# Side-chain choices in a minibinder against a DUF6869 protein

A tryptophan on a loop is the landmark of this site on the DUF6869 domain-containing protein from Rhodobacterales. The site also offers nonpolar side chains on helices and many acidic groups.

Target sequence: MTMLSRDLVAKALSVDADSLPPGDLPLDRLAQRLLGYLRDTADDDPSEEALRDHPDAWTYALSDALCETHPDIAFELVRDLIRICATPDDIALVAAGPLEDLIVQHGPDLIAAIEQEAAGSARFRFALSGVWQRDANPFVWARIEAARADGPDLDAGDPLPPA

Starting design, a helical minibinder of 93 residues: MDEYLKKIIEKLKKIANKEQAKEVLKKLFSILEVAKLYKNSSSSKERRQYKIRIFWQMLGDLNLIRNIAKEAGNEEDGDKAIKTVFKLVKSKM

All structures and effects on binding here are computed from a model of the interface, and none is measured. Each candidate is made from the incumbent, the best design so far, and compared with it. Residues belong to the binder unless assigned to the target.

1. The first candidate combines Phe55Met and Asp79Gln. Phe55, in helix 3, lies against target Leu38, Thr41, Ala42 and Leu51, while Asp79, in helix 4, forms a salt bridge with target Arg52. This variant gains greatly in predicted affinity and becomes the incumbent. Met55 only grazes the target, Gln79 hydrogen-bonds to target Glu48, and neighboring Trp56 shifts its contacts from target Leu93 and Ala96 toward Asp101. A flexible methionine may let helix 3 settle better, but this comparison cannot divide the credit.

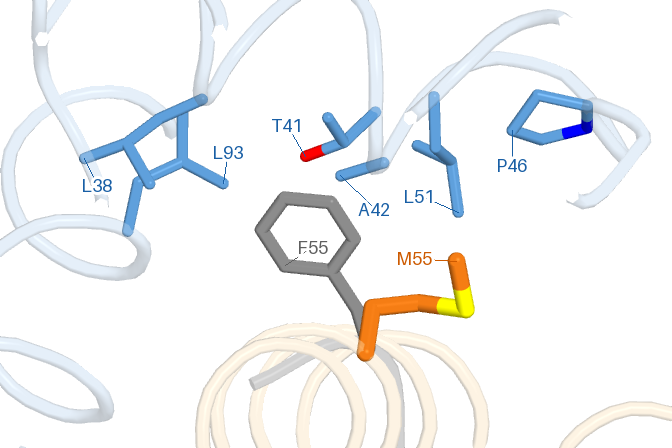
Phe55Met near target Leu38, Thr41 and Leu51, with the old side chain in gray, the new one in orange and target residues in blue. Here and below, any dashes link polar atoms that lie close in one sampled model; some don't hold up in repeat predictions, and the text doesn't count them.

2. Lys51Thr and Leu62Pro both fall in helix 3, where Lys51 hydrogen-bonds to the backbone of target Ala42 and Asp44, and Leu62 brushes target Glu48. With this pair, the binder ends up binding far worse in the model. Thr51 finds contacts at target Ala42, Asp43 and Pro46, while Pro62 has no lasting partner. Proline probably disrupts the helix, though its effect is not isolated.

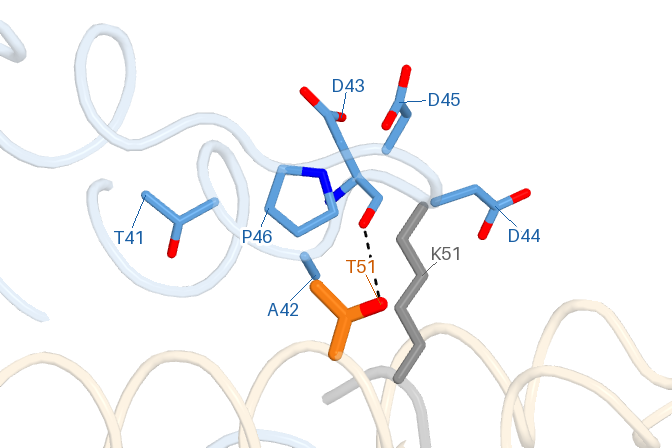
Lys51Thr beside the target stretch from Thr41 to Pro46.

3. Met55Phe restores the ring where methionine lightly touches target Thr41, Pro46 and Leu51. With this mutation present, the binder's hold is predicted to loosen, so Met55 stays. Phe55 meets more of the target, including Leu38, Ala42 and Leu93. More contact need not mean a better fit, and the rigid ring may hinder the seating of its neighbors.

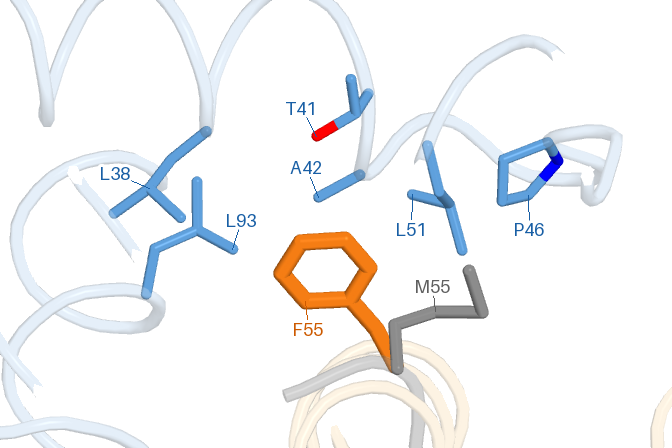
Met55Phe among target Leu38, Thr41, Ala42, Leu51 and Leu93.

4. Arg48Tyr and Trp56Thr alter helix 3. Arg48 pairs with target Asp43 and Asp89 and hydrogen-bonds to the backbone of target Ala42; Trp56 rests against target Leu38, Tyr60, Gly97, Pro98 and Asp101. Compared with the incumbent, the pair produces much looser predicted binding. The binder can no longer be placed reliably, and the loss of either charge or nonpolar bulk could be responsible.

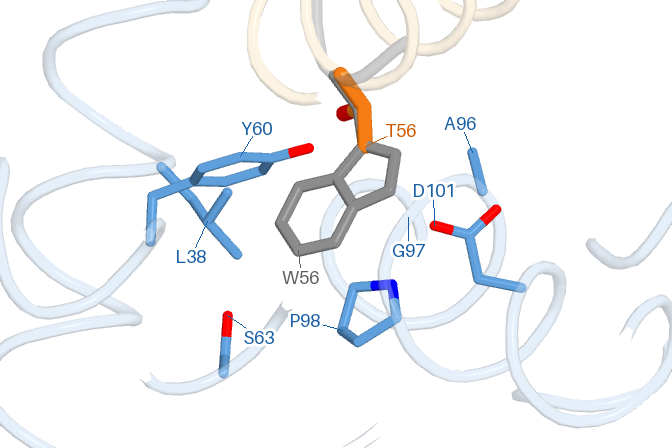
Trp56Thr, with the variant overlaid on the earlier design's pose, near target Leu38, Tyr60, Pro98 and Asp101.

5. Trp56Asn changes only the tryptophan, which spans the target from Leu38 to Asp101. Relative to the incumbent, this candidate is expected to bind far worse. No dependable arrangement of the complex emerges, suggesting that a short polar side chain cannot cover this largely nonpolar patch.

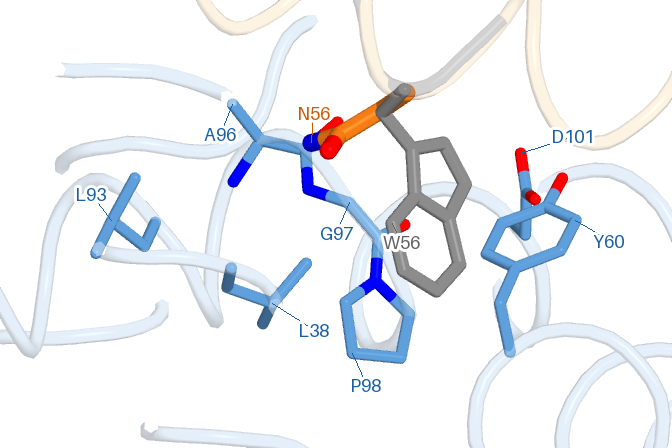
Trp56Asn superimposed on the earlier design's pose, with target Leu38, Tyr60, Leu93 and Gly97.

6. Arg48Tyr, now alone, replaces the arginine that bridges target Asp43 and Asp89. The variant suffers a large loss of predicted affinity. Its position on the target is uncertain, plausibly because a neutral ring cannot balance two carboxylates. Both positions changed in candidate 4 are thus sensitive individually.

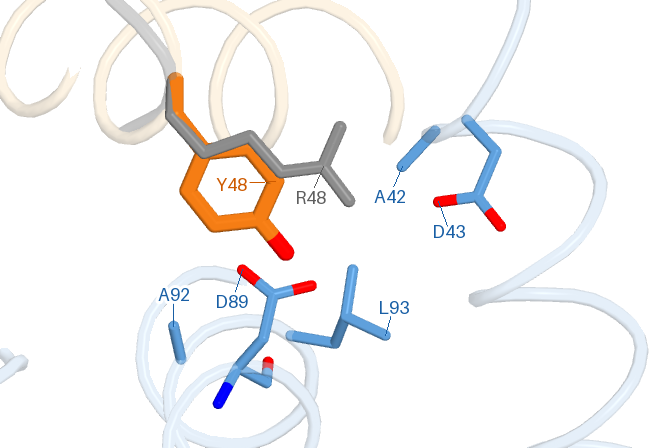
Arg48Tyr placed on the earlier design's pose, near target Ala42, Asp43 and Asp89.

7. Tyr50Trp enlarges a helix 3 ring that leans on the target's loop tryptophan, Trp132. The modelled binder ends up binding about as well as before, and the incumbent stays. Trp50 meets the same partner, so the extra ring surface appears to add little.

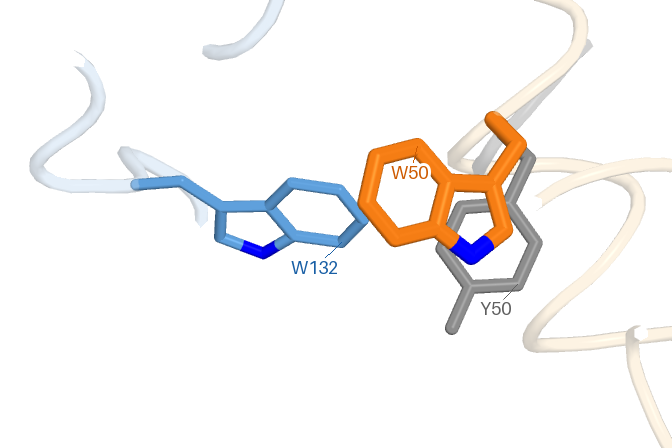
Tyr50Trp beside target Trp132.

8. Tyr50Ala removes that ring from target Trp132, and Arg66Glu reverses a helix 3 charge at the fringe of target Glu48 and Arg52. With both present, the binder's grip is predicted to stay about the same, and neither is retained. Ala50 scarcely reaches the tryptophan, but Leu37 now lies against it, and Glu66 forms a salt bridge with target Arg52. Either the ring is dispensable or the new contacts offset its loss.

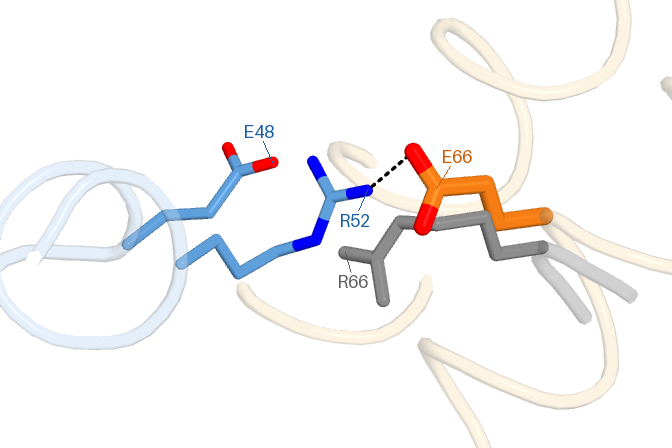
Arg66Glu with target Glu48 and Arg52.

9. Trp56Met puts a flexible chain in place of the ring that contacts target Leu38, Tyr60, Gly97, Pro98 and Asp101. The mutation produces tighter predicted binding, and this candidate becomes the incumbent. Met56 fits against target Leu38, Leu93, Ala96 and Gly97. Elsewhere, Lys26 gains a salt bridge to target Asp135, and Gln49 and Ile52 reach target Asp89. Methionine probably supplies the nonpolar reach that asparagine lacks while seating more easily than tryptophan.

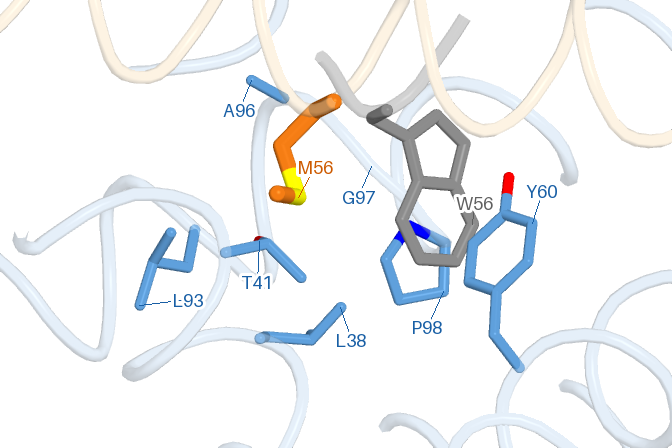
Trp56Met among target Leu38, Tyr60, Leu93, Ala96 and Gly97.

10. Lys26Asn shortens and neutralizes the helix 2 residue paired with target Asp135. Relative to the incumbent, it is predicted to bind far worse. The model finds no convincing placement for the binder. The lost charge pair is a likely cause, though perhaps not the whole explanation, since earlier designs dock without that bridge.

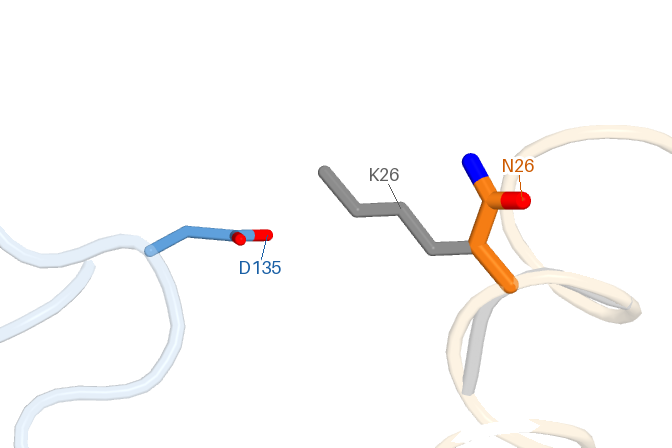
Lys26Asn overlaid on the earlier design's pose, beside target Asp135.

11. Arg53Trp and Asn63Val replace two polar residues of helix 3. Arg53 lies along target Ala96 and Trp132, pairs with target Glu100 and hydrogen-bonds to the backbone of target Gly130; Asn63 engages target Tyr60 and Asp64. The variant's computed affinity falls sharply. The binder docks differently, with Trp53 against target Asp43 and Pro46 and Val63 lacking a stable contact. The original polar interactions probably help orient the helix, but their shares are unresolved.

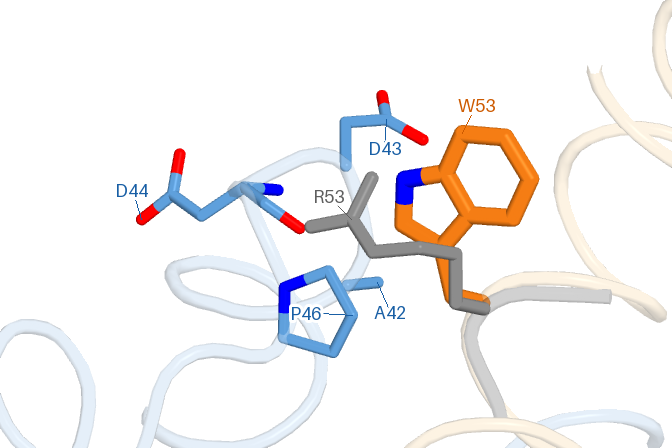
Arg53Trp near target Asp43 and Pro46, with the old binder overlaid on the new pose.

12. Met56Leu introduces a branch where methionine meets target Leu38, Leu93, Ala96 and Gly97. The binder ends up binding far worse in the prediction. Leu56 retains only target Leu93 and Ala96, and Arg48 and Gln49 lose polar contacts. Nonpolar character alone seems insufficient: methionine and tryptophan both reach target Leu38 and Gly97, whereas leucine falls short.

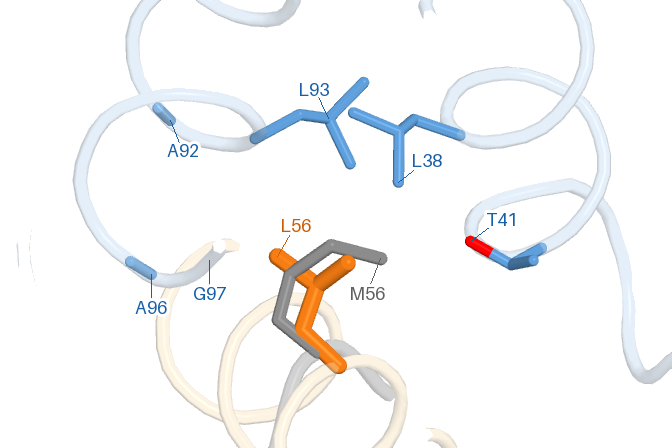
Met56Leu with target Leu38, Leu93, Ala96 and Gly97.

13. Gly60Met adds a side chain where the helix 3 backbone hydrogen-bonds to target Tyr60, and Phe86Lys replaces a helix 4 ring resting on target Ser47, Glu48 and Leu51. With both present, the binder's hold is expected to loosen greatly. The binder shifts, and neither new residue keeps a consistent partner. Crowding at position 60, lost packing at 86, or both could explain this.

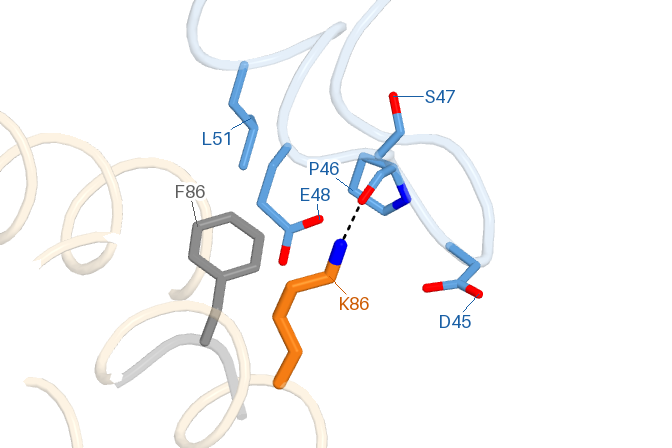
Phe86Lys near target Ser47, Glu48 and Leu51.

14. Lys51Ala and Gln57Leu change helix 3, where Lys51 hydrogen-bonds to the backbone of target Asp44 and Gln57 skims target Glu100 and Arg134. The pair produces roughly equivalent predicted binding and is not carried forward. Ala51 loses touch with the target, while Leu57 settles against target Arg134. The lysine's hydrogen bond appears expendable, unless the leucine compensates.

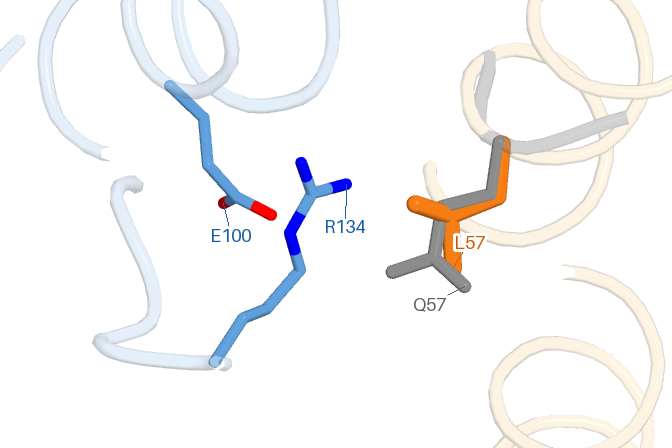
Gln57Leu beside target Glu100 and Arg134.

15. Ser30Glu changes a helix 2 residue with no regular target partner, and Phe86Leu shrinks the side chain covering target Ser47, Glu48 and Leu51. Relative to the incumbent, this candidate is predicted to bind worse. The binder moves, bringing Leu86 to target Asp155 and parting Gln79 and Ile82 from target Glu48. The ring may hold helix 4 in place, although Glu30, still without a partner, could also be repelled by the acidic target.

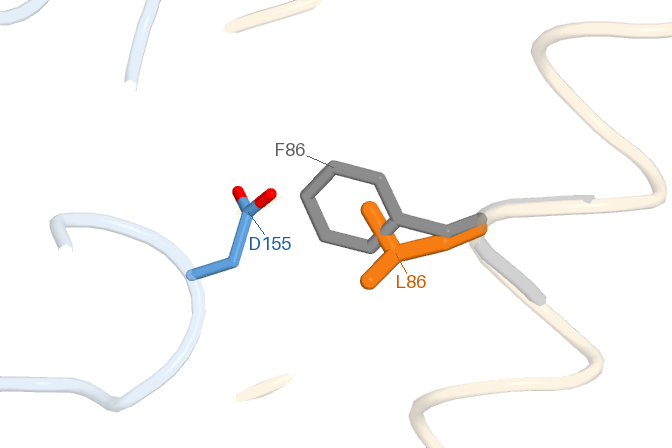
Phe86Leu beside target Asp155, with the old binder superimposed on the new pose.

16. Arg48Glu and Gln79Asp introduce two acids. Arg48 pairs with target Asp43 and Asp89, and Gln79 hydrogen-bonds to target Glu48. This variant loses a great deal of predicted affinity. Glu48 of the binder now sits near target Asp44 and Asp89, while Asp79 only grazes target Arg52. Repulsion at position 48 is a plausible cause, consistent with the need for positive charge suggested by candidate 6, though Asp79 may contribute.

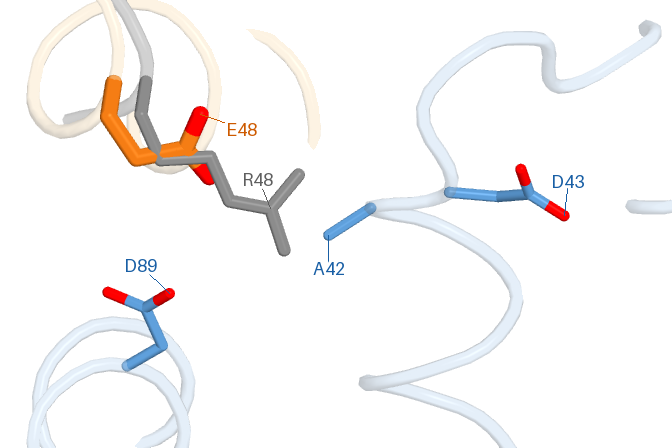
Arg48Glu with target Ala42, Asp43 and Asp89.

17. Met55Ser places a small polar group where methionine lightly touches target Thr41, Ala42, Pro46 and Leu51. The modelled binder ends up binding far worse. It adopts a different orientation, with Ser55 just reaching target Ala96 and Trp132. Taken with the phenylalanine result, this suggests that position 55 needs nonpolar bulk, preferably flexible, even though its contacts look slight.

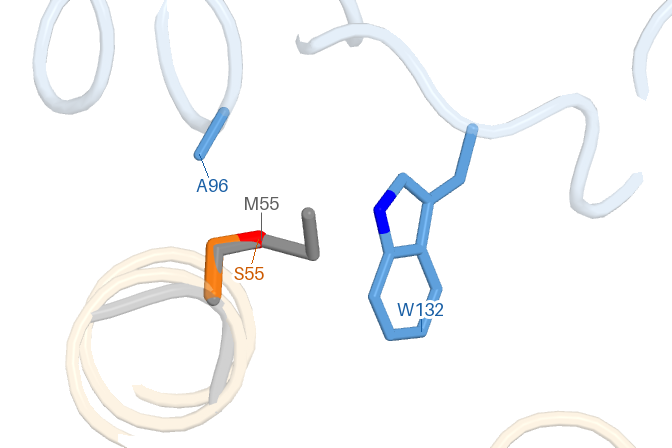
Met55Ser near target Ala96 and Trp132, with the old binder placed on the new pose.

The best design overall is candidate 9, which carries Phe55Met, Trp56Met and Asp79Gln. Its interface is modelled with confidence, and it is predicted to bind far better than the starting design.

Final sequence: MDEYLKKIIEKLKKIANKEQAKEVLKKLFSILEVAKLYKNSSSSKERRQYKIRIMMQMLGDLNLIRNIAKEAGNEEDGQKAIKTVFKLVKSKM

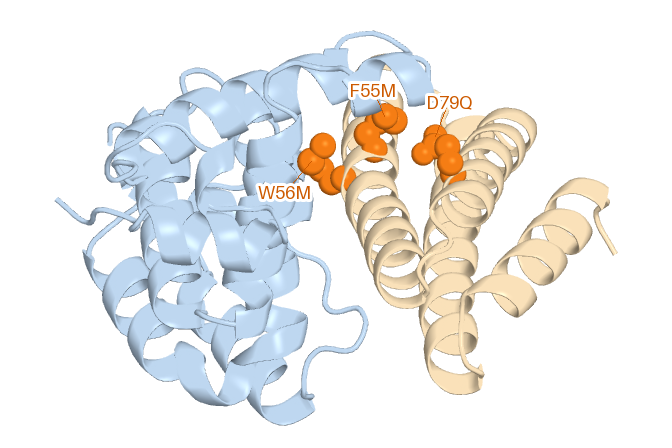
The final complex, with the target in pale blue, the binder in pale orange and the side chains changed by Phe55Met, Trp56Met and Asp79Gln as orange spheres.

The predictions favor an interface carried by helix 3, with long, flexible, nonpolar side chains at positions 55 and 56. Methionine is the best residue tried at both. They also favor positive charges facing the target's acids: Arg48 at target Asp43 and Asp89, and Lys26 at target Asp135. Evidence from paired mutations, which is less certain, supports keeping Arg53, Gly60 and Asn63, along with Gln79 and Phe86 in helix 4. Positions 50, 51, 57 and 66 appear more tolerant.

The same predictions argue against short polar residues at 55 or 56, leucine at 56, and loss of the positive charge at 26 or 48. Proline within helix 3 is probably also best avoided.